# Minibinder variants against Gloeobacter Glr2124

The target is the Glr2124 protein from Gloeobacter.

Target sequence: MGKHADGGAMSELREQLQQMVDEAQWPDLTIHALNGRVIMVSRALKLVEVGEALVGDDTARFTVWLERGMLYKPTEAEIHERNRTAHRYEALIVRPFVLVHDHGLESAVL

Starting binder: HKVSLFPILLGLHEFAHQMHERGEVNDDEAEDLRRVIRIVFEDAREALERVEGLTNEEVLEILKREVRRRFRRVRRARRRRQ

All structures and binding outcomes described here are computed predictions, not measurements.

## Trial 1: F6→M

F6→M, in the binder's first helix, is predicted to bind far better than the starting design. Both side chains contact target L54 and F62, but methionine leaves F97 and reaches D57 and T59. Target T59 also trades its contact with binder L5 for one with L9. A flexible chain probably fits here more easily than a rigid ring, letting the helix settle. This variant becomes the incumbent.

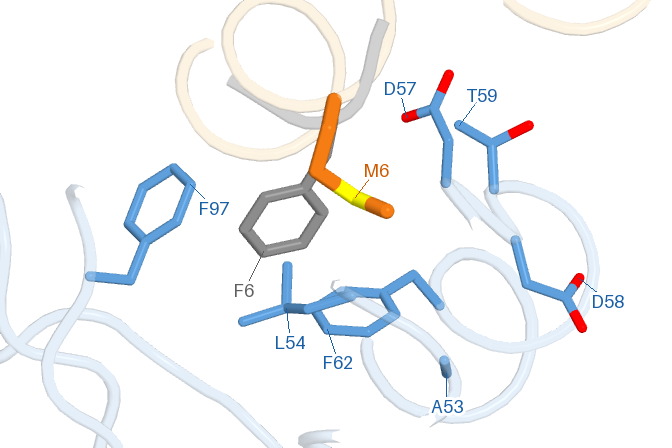
Binder F6→M, with the old side chain in gray, the new one in orange, and target residues including L54, D57, T59, F62 and F97 in blue. Here and below, any dashes link polar atoms that lie close in one sampled model; the description keeps to bonds found in a majority of the models.

## Trial 2: L9→M

L9→M, one turn along the helix, scores far below the incumbent. Leucine lies against target T59, F62, T63 and L66. With methionine the binder cannot be placed reliably, so there are no new contacts to compare, though the patch may need leucine's branched shape as well as its hydrophobicity.

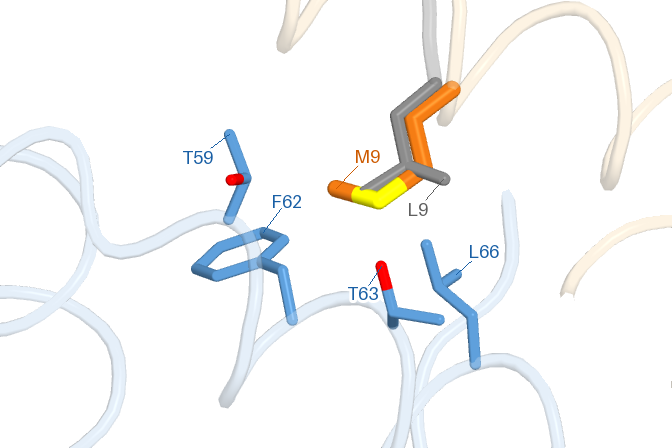
Binder L9→M, with target T59, F62, T63 and L66.

## Trial 3: L9→V

The replacement L9→V comes out behind in the prediction. Valine holds on to target L66 but loses T59, F62 and T63. It is a carbon shorter than leucine and branches next to the backbone, so it probably cannot span the patch. The binder keeps L9.

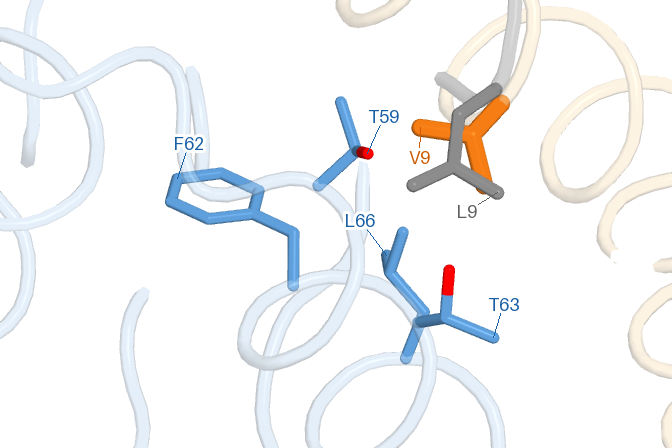
Binder L9→V beside target T59, F62, T63 and L66.

## Trial 4: M6→R

M6→R is predicted to destabilize the complex greatly. Methionine contacts target L54, D57, T59 and F62, while the arginine variant yields no trustworthy structure. Although target D57 offers an opposite charge, burying a bulky charged group beside L54 and F62 plausibly costs more than any pairing returns.

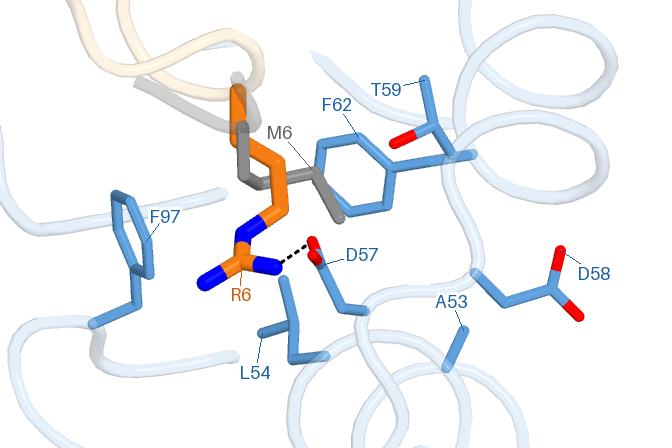
Binder M6→R, with target residues including L54, D57, T59 and F62.

## Trial 5: E21→A

For E21→A, late in the first helix, the predicted effect is large and positive. Glutamate rests on target T75, whereas alanine only grazes T75 and E78. Meanwhile, binder H17 gives up target T75 and forms a hydrogen bond to E78. Removing an acid near that target carboxylate may relieve repulsion and free the histidine to pair with it. A21 is carried forward.

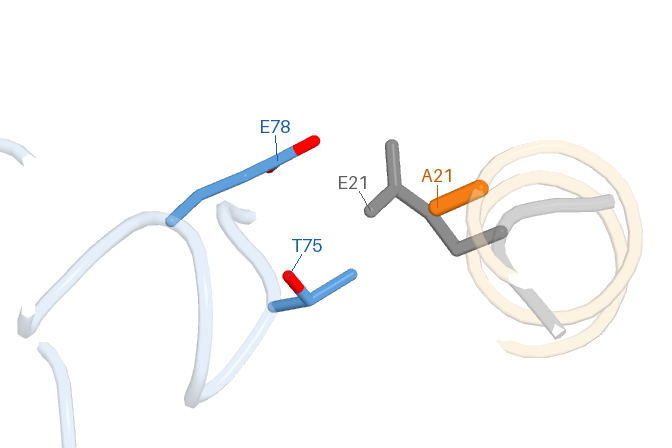
Binder E21→A near target T75 and E78.

## Trial 6: L10→I

With L10→I in the first helix, the design is predicted to bind far worse. Leucine meets the nonpolar target residues I39, F62, L66 and F97. Isoleucine keeps F62 and F97 and picks up K73, but loses I39 and L66. The hydrogen bond from binder H17 to target E78 also disappears. Since the side chains are isomers, shape is the likely cause.

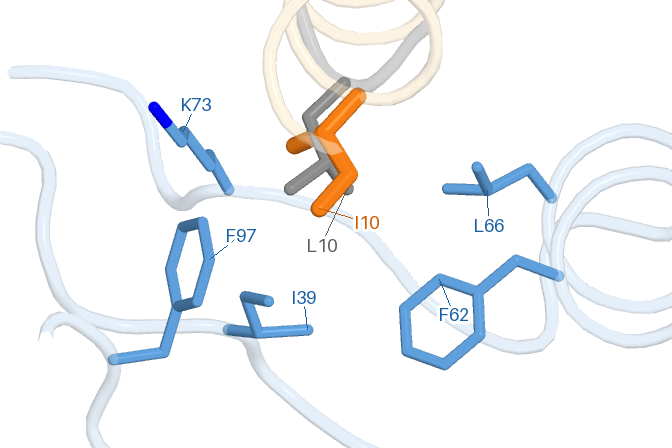
Binder L10→I among target I39, F62, L66, K73 and F97.

## Trial 7: L9→F

L9→F comes out far behind the incumbent in the prediction. No dependable bound arrangement emerges to show what becomes of leucine's contacts with target T59, F62, T63 and L66. The ring may be too bulky to lie against this target helix.

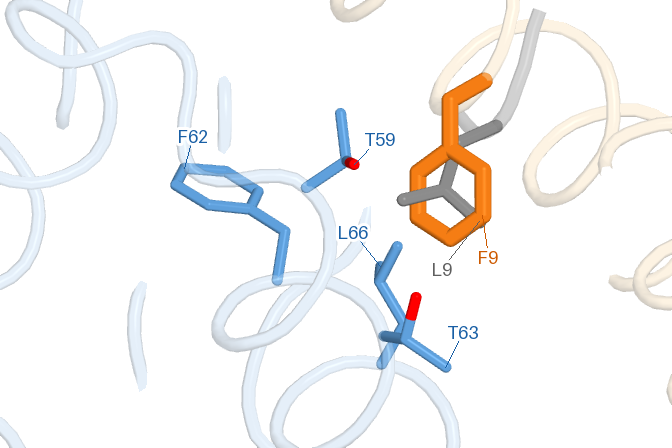
Binder L9→F, with target T59, F62, T63 and L66.

## Trial 8: L10→V

The L10→V variant scores below the incumbent. Valine retains target I39, F62 and F97 and exchanges L66 for K73. Binder M6, P7 and H13 gain contacts with target D58, F97 and E67, respectively, but binder H17 loses its hydrogen bond to E78 and binder R38 leaves T63. Keeping target I39 may be why valine costs less than isoleucine.

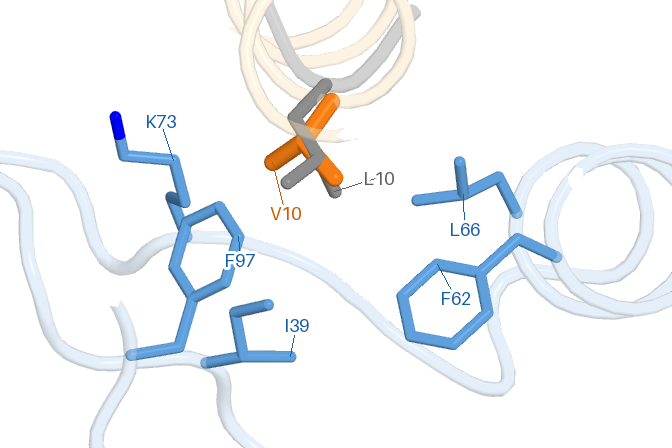
Binder L10→V among target I39, F62, L66, K73 and F97.

## Trial 9: E14→D

E14→D, midway along the first helix, has a negative predicted effect. Aspartate still touches target K73 but lacks glutamate's salt bridge to it, and binder H17 loses its hydrogen bond to target E78. The charge is unchanged, so shorter reach is a reasonable explanation.

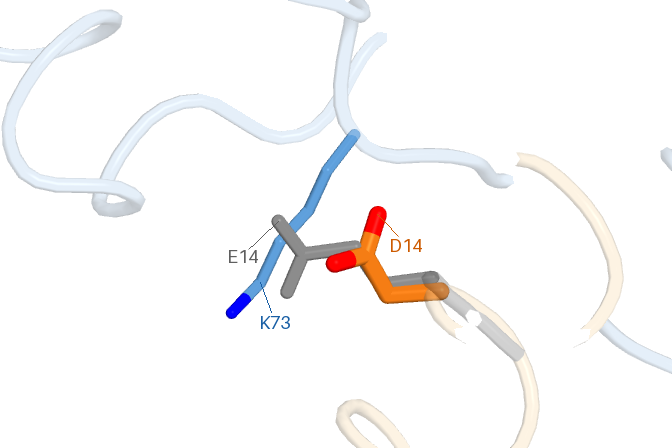
Binder E14→D beside target K73.

## Trial 10: L5→P

L5→P leaves predicted binding about the same. Leucine and proline alike only brush target T59. Proline often disrupts helices, but is probably tolerated this near the start of the first one. The incumbent stands, with L5.

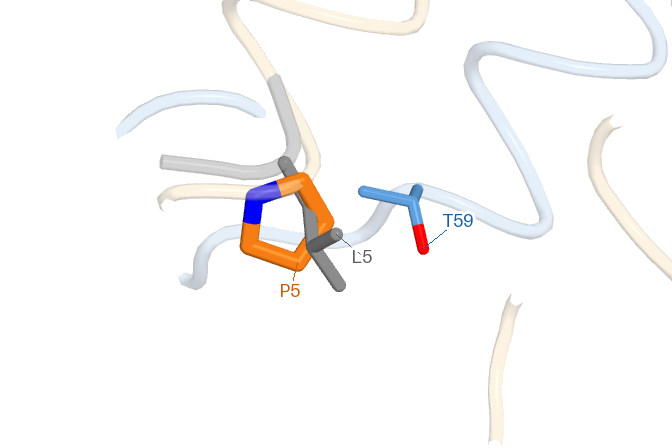
Binder L5→P near target T59.

## Trial 11: L9→A

L9→A is predicted to bind much worse. Alanine loses target T59 and F62 and only skims T63 and L66. Binder L10 shifts from target L66 to K73, and binder R38 leaves target T63. New contacts from binder M6 to target D58 and from binder H13 to target E67 do not compensate. A methyl group likely leaves a gap where leucine fills the interface.

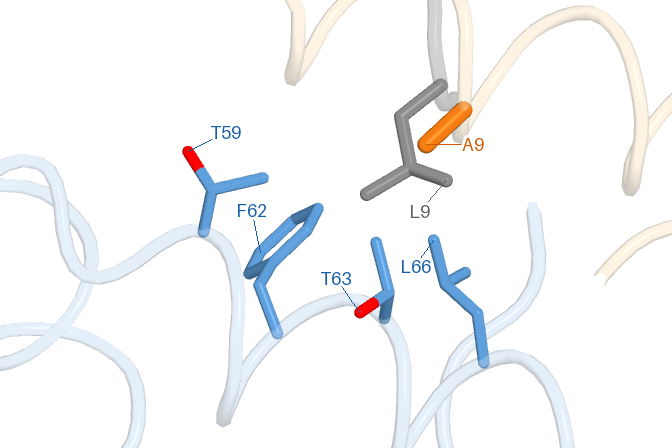
Binder L9→A, with target T59, F62, T63 and L66.

## Trial 12: E14→Y

The replacement E14→Y is predicted to stabilize the complex. Tyrosine gives up the salt bridge to target K73 but stays against that residue and extends to T75, while binder L10 also gains contact with K73. A broad ring along the lysine's hydrocarbon stem may be worth more than an exposed charge pair. Y14 joins M6 and A21 in the incumbent.

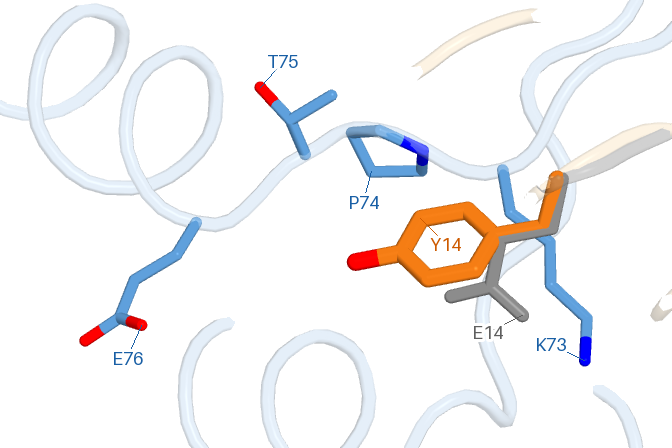
Binder E14→Y beside target K73, P74, T75 and E76.

## Trial 13: M6→F

M6→F, which restores the starting residue, scores far below the incumbent. The ring keeps target L54 and F62 but contacts I39 and F97 in place of D57 and T59. Binder L9 loses target T59, and binder L10 loses target F62 and L66. The result agrees with the first trial and suggests that phenylalanine makes its contacts at the expense of the neighboring leucines.

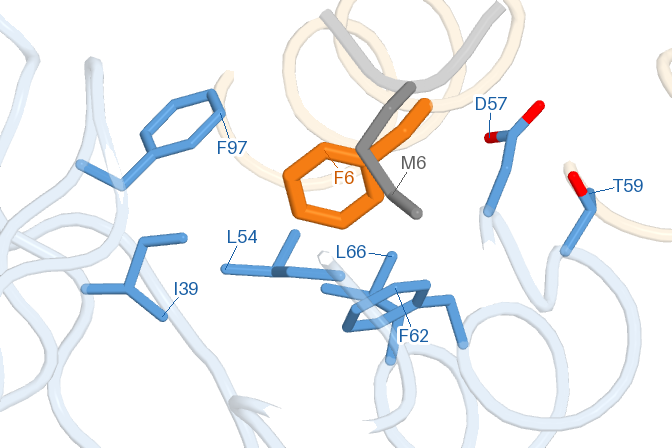
Binder M6→F among target I39, L54, D57, T59, F62, L66 and F97.

## Trial 14: R38→Y

R38→Y, in the second helix, has a strongly negative predicted effect. Tyrosine preserves arginine's contacts with target T63 and E67 but cannot form its salt bridge to E67. Binder R34 gains target G69 and binder E42 gains target T63, while binder L10 loses target K73. The missing charge pair is the likeliest cause, and R38 stays.

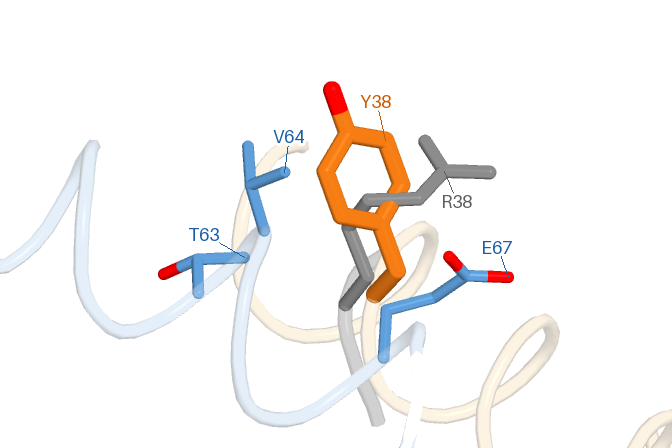
Binder R38→Y beside target T63, V64 and E67.

## Trial 15: L10→A

L10→A is predicted to destabilize the complex severely. In the incumbent, this leucine touches target I39, F62, L66, K73 and F97. The alanine variant's placement is too uncertain to interpret, but trimming the side chain presumably removes much of the interface's hydrophobic center.

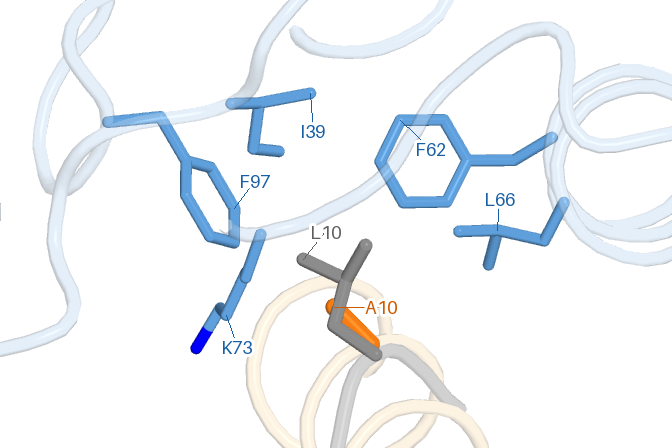
Binder L10→A, with target I39, F62, L66, K73 and F97.

## Trial 16: H13→F

H13→F, in the first helix, comes out ahead in the prediction. Histidine contacts target L66, and phenylalanine covers both L66 and E67. The larger, nonpolar ring is probably a better partner for the leucine and for the glutamate's carbon chain. F13 enters the incumbent.

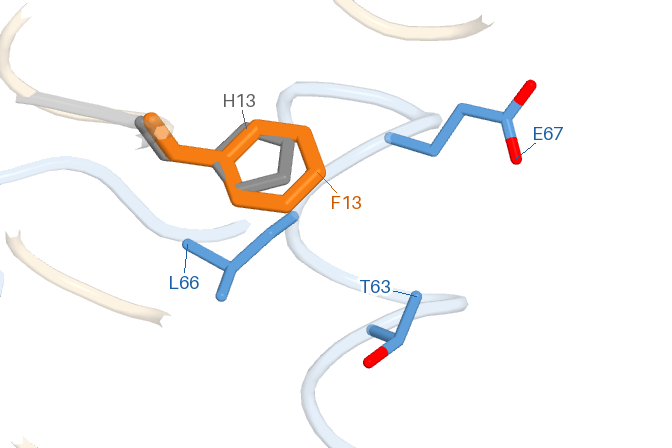
Binder H13→F beside target T63, L66 and E67.

## Trial 17: H17→R

H17→R, a turn farther along, scores about level with the incumbent. Histidine lies against target Y72 and E78 and hydrogen-bonds to the latter. Arginine keeps Y72, adds T75 and forms a salt bridge to E78. One polar pairing seems to substitute for the other, and the binder retains H17.

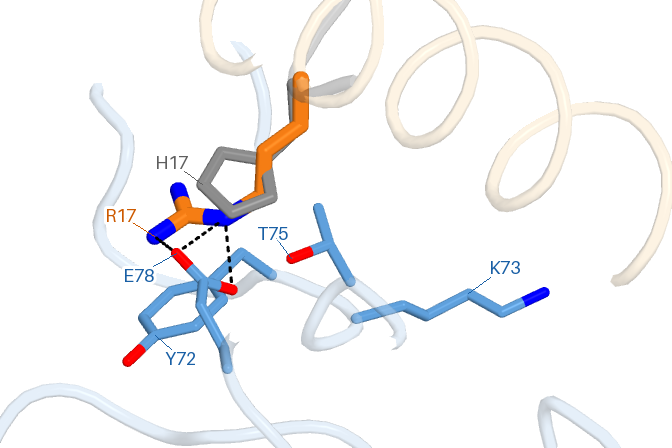
Binder H17→R near target Y72, K73, T75 and E78.

## Trial 18: D28→E

The predicted effect of D28→E, early in the second helix, is neutral. Neither acid makes a lasting contact with the target, so the extra methylene presumably has little to act on. The incumbent is unchanged.

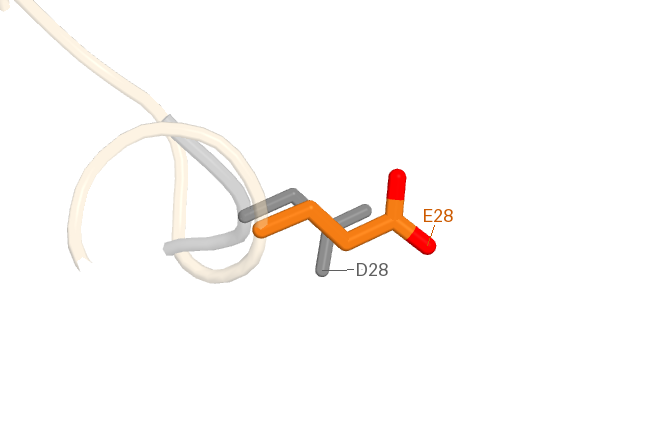
Binder D28→E, with no target residue close enough to be drawn.

## The design with F6→M, H13→F, E14→Y and E21→A

The best design of the series carries these four replacements. Its interface is modelled with confidence, and it is predicted to bind far better than the starting design.

Final binder: HKVSLMPILLGLFYFAHQMHARGEVNDDEAEDLRRVIRIVFEDAREALERVEGLTNEEVLEILKREVRRRFRRVRRARRRRQ

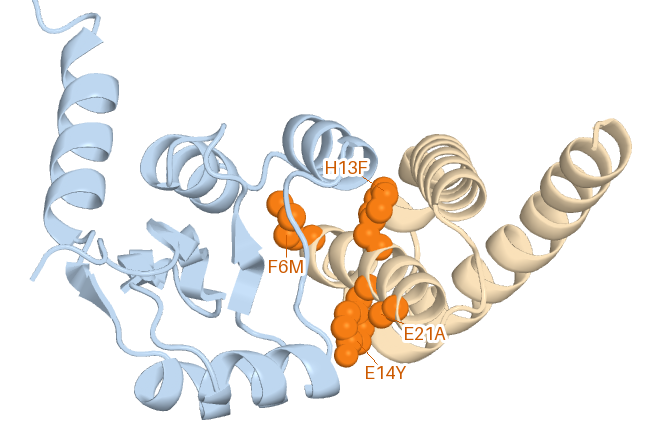
The final complex, with the target in pale blue, the binder in pale orange, and the side chains that differ from the start as orange spheres.

The predictions favor a closely fitted aliphatic core at binder positions 6, 9 and 10, gathered around target F62. Position 6 does best with flexible methionine, reaching target L54, D57 and T59, and much worse with phenylalanine or arginine. Positions 9 and 10 prefer leucine to every alternative tried. Small or beta-branched residues are best avoided at both, as are methionine and phenylalanine at 9, since hydrophobicity alone does not appear to be enough.

Beside that core, the predictions favor aromatic rings: binder F13 over target L66 and E67, and binder Y14 against target K73 and T75. Near target E78, histidine and arginine serve about equally at position 17, while alanine is much preferred to glutamate at 21.

On the second helix, binder R38 is worth keeping, probably for its salt bridge to target E67. Binder R34 hydrogen-bonds to the backbone of that same glutamate and binder F41 rests on target T59, though neither is tested by replacement. Positions 5 and 28 make little or no contact, and each tolerates the one replacement tried with predicted binding about unchanged.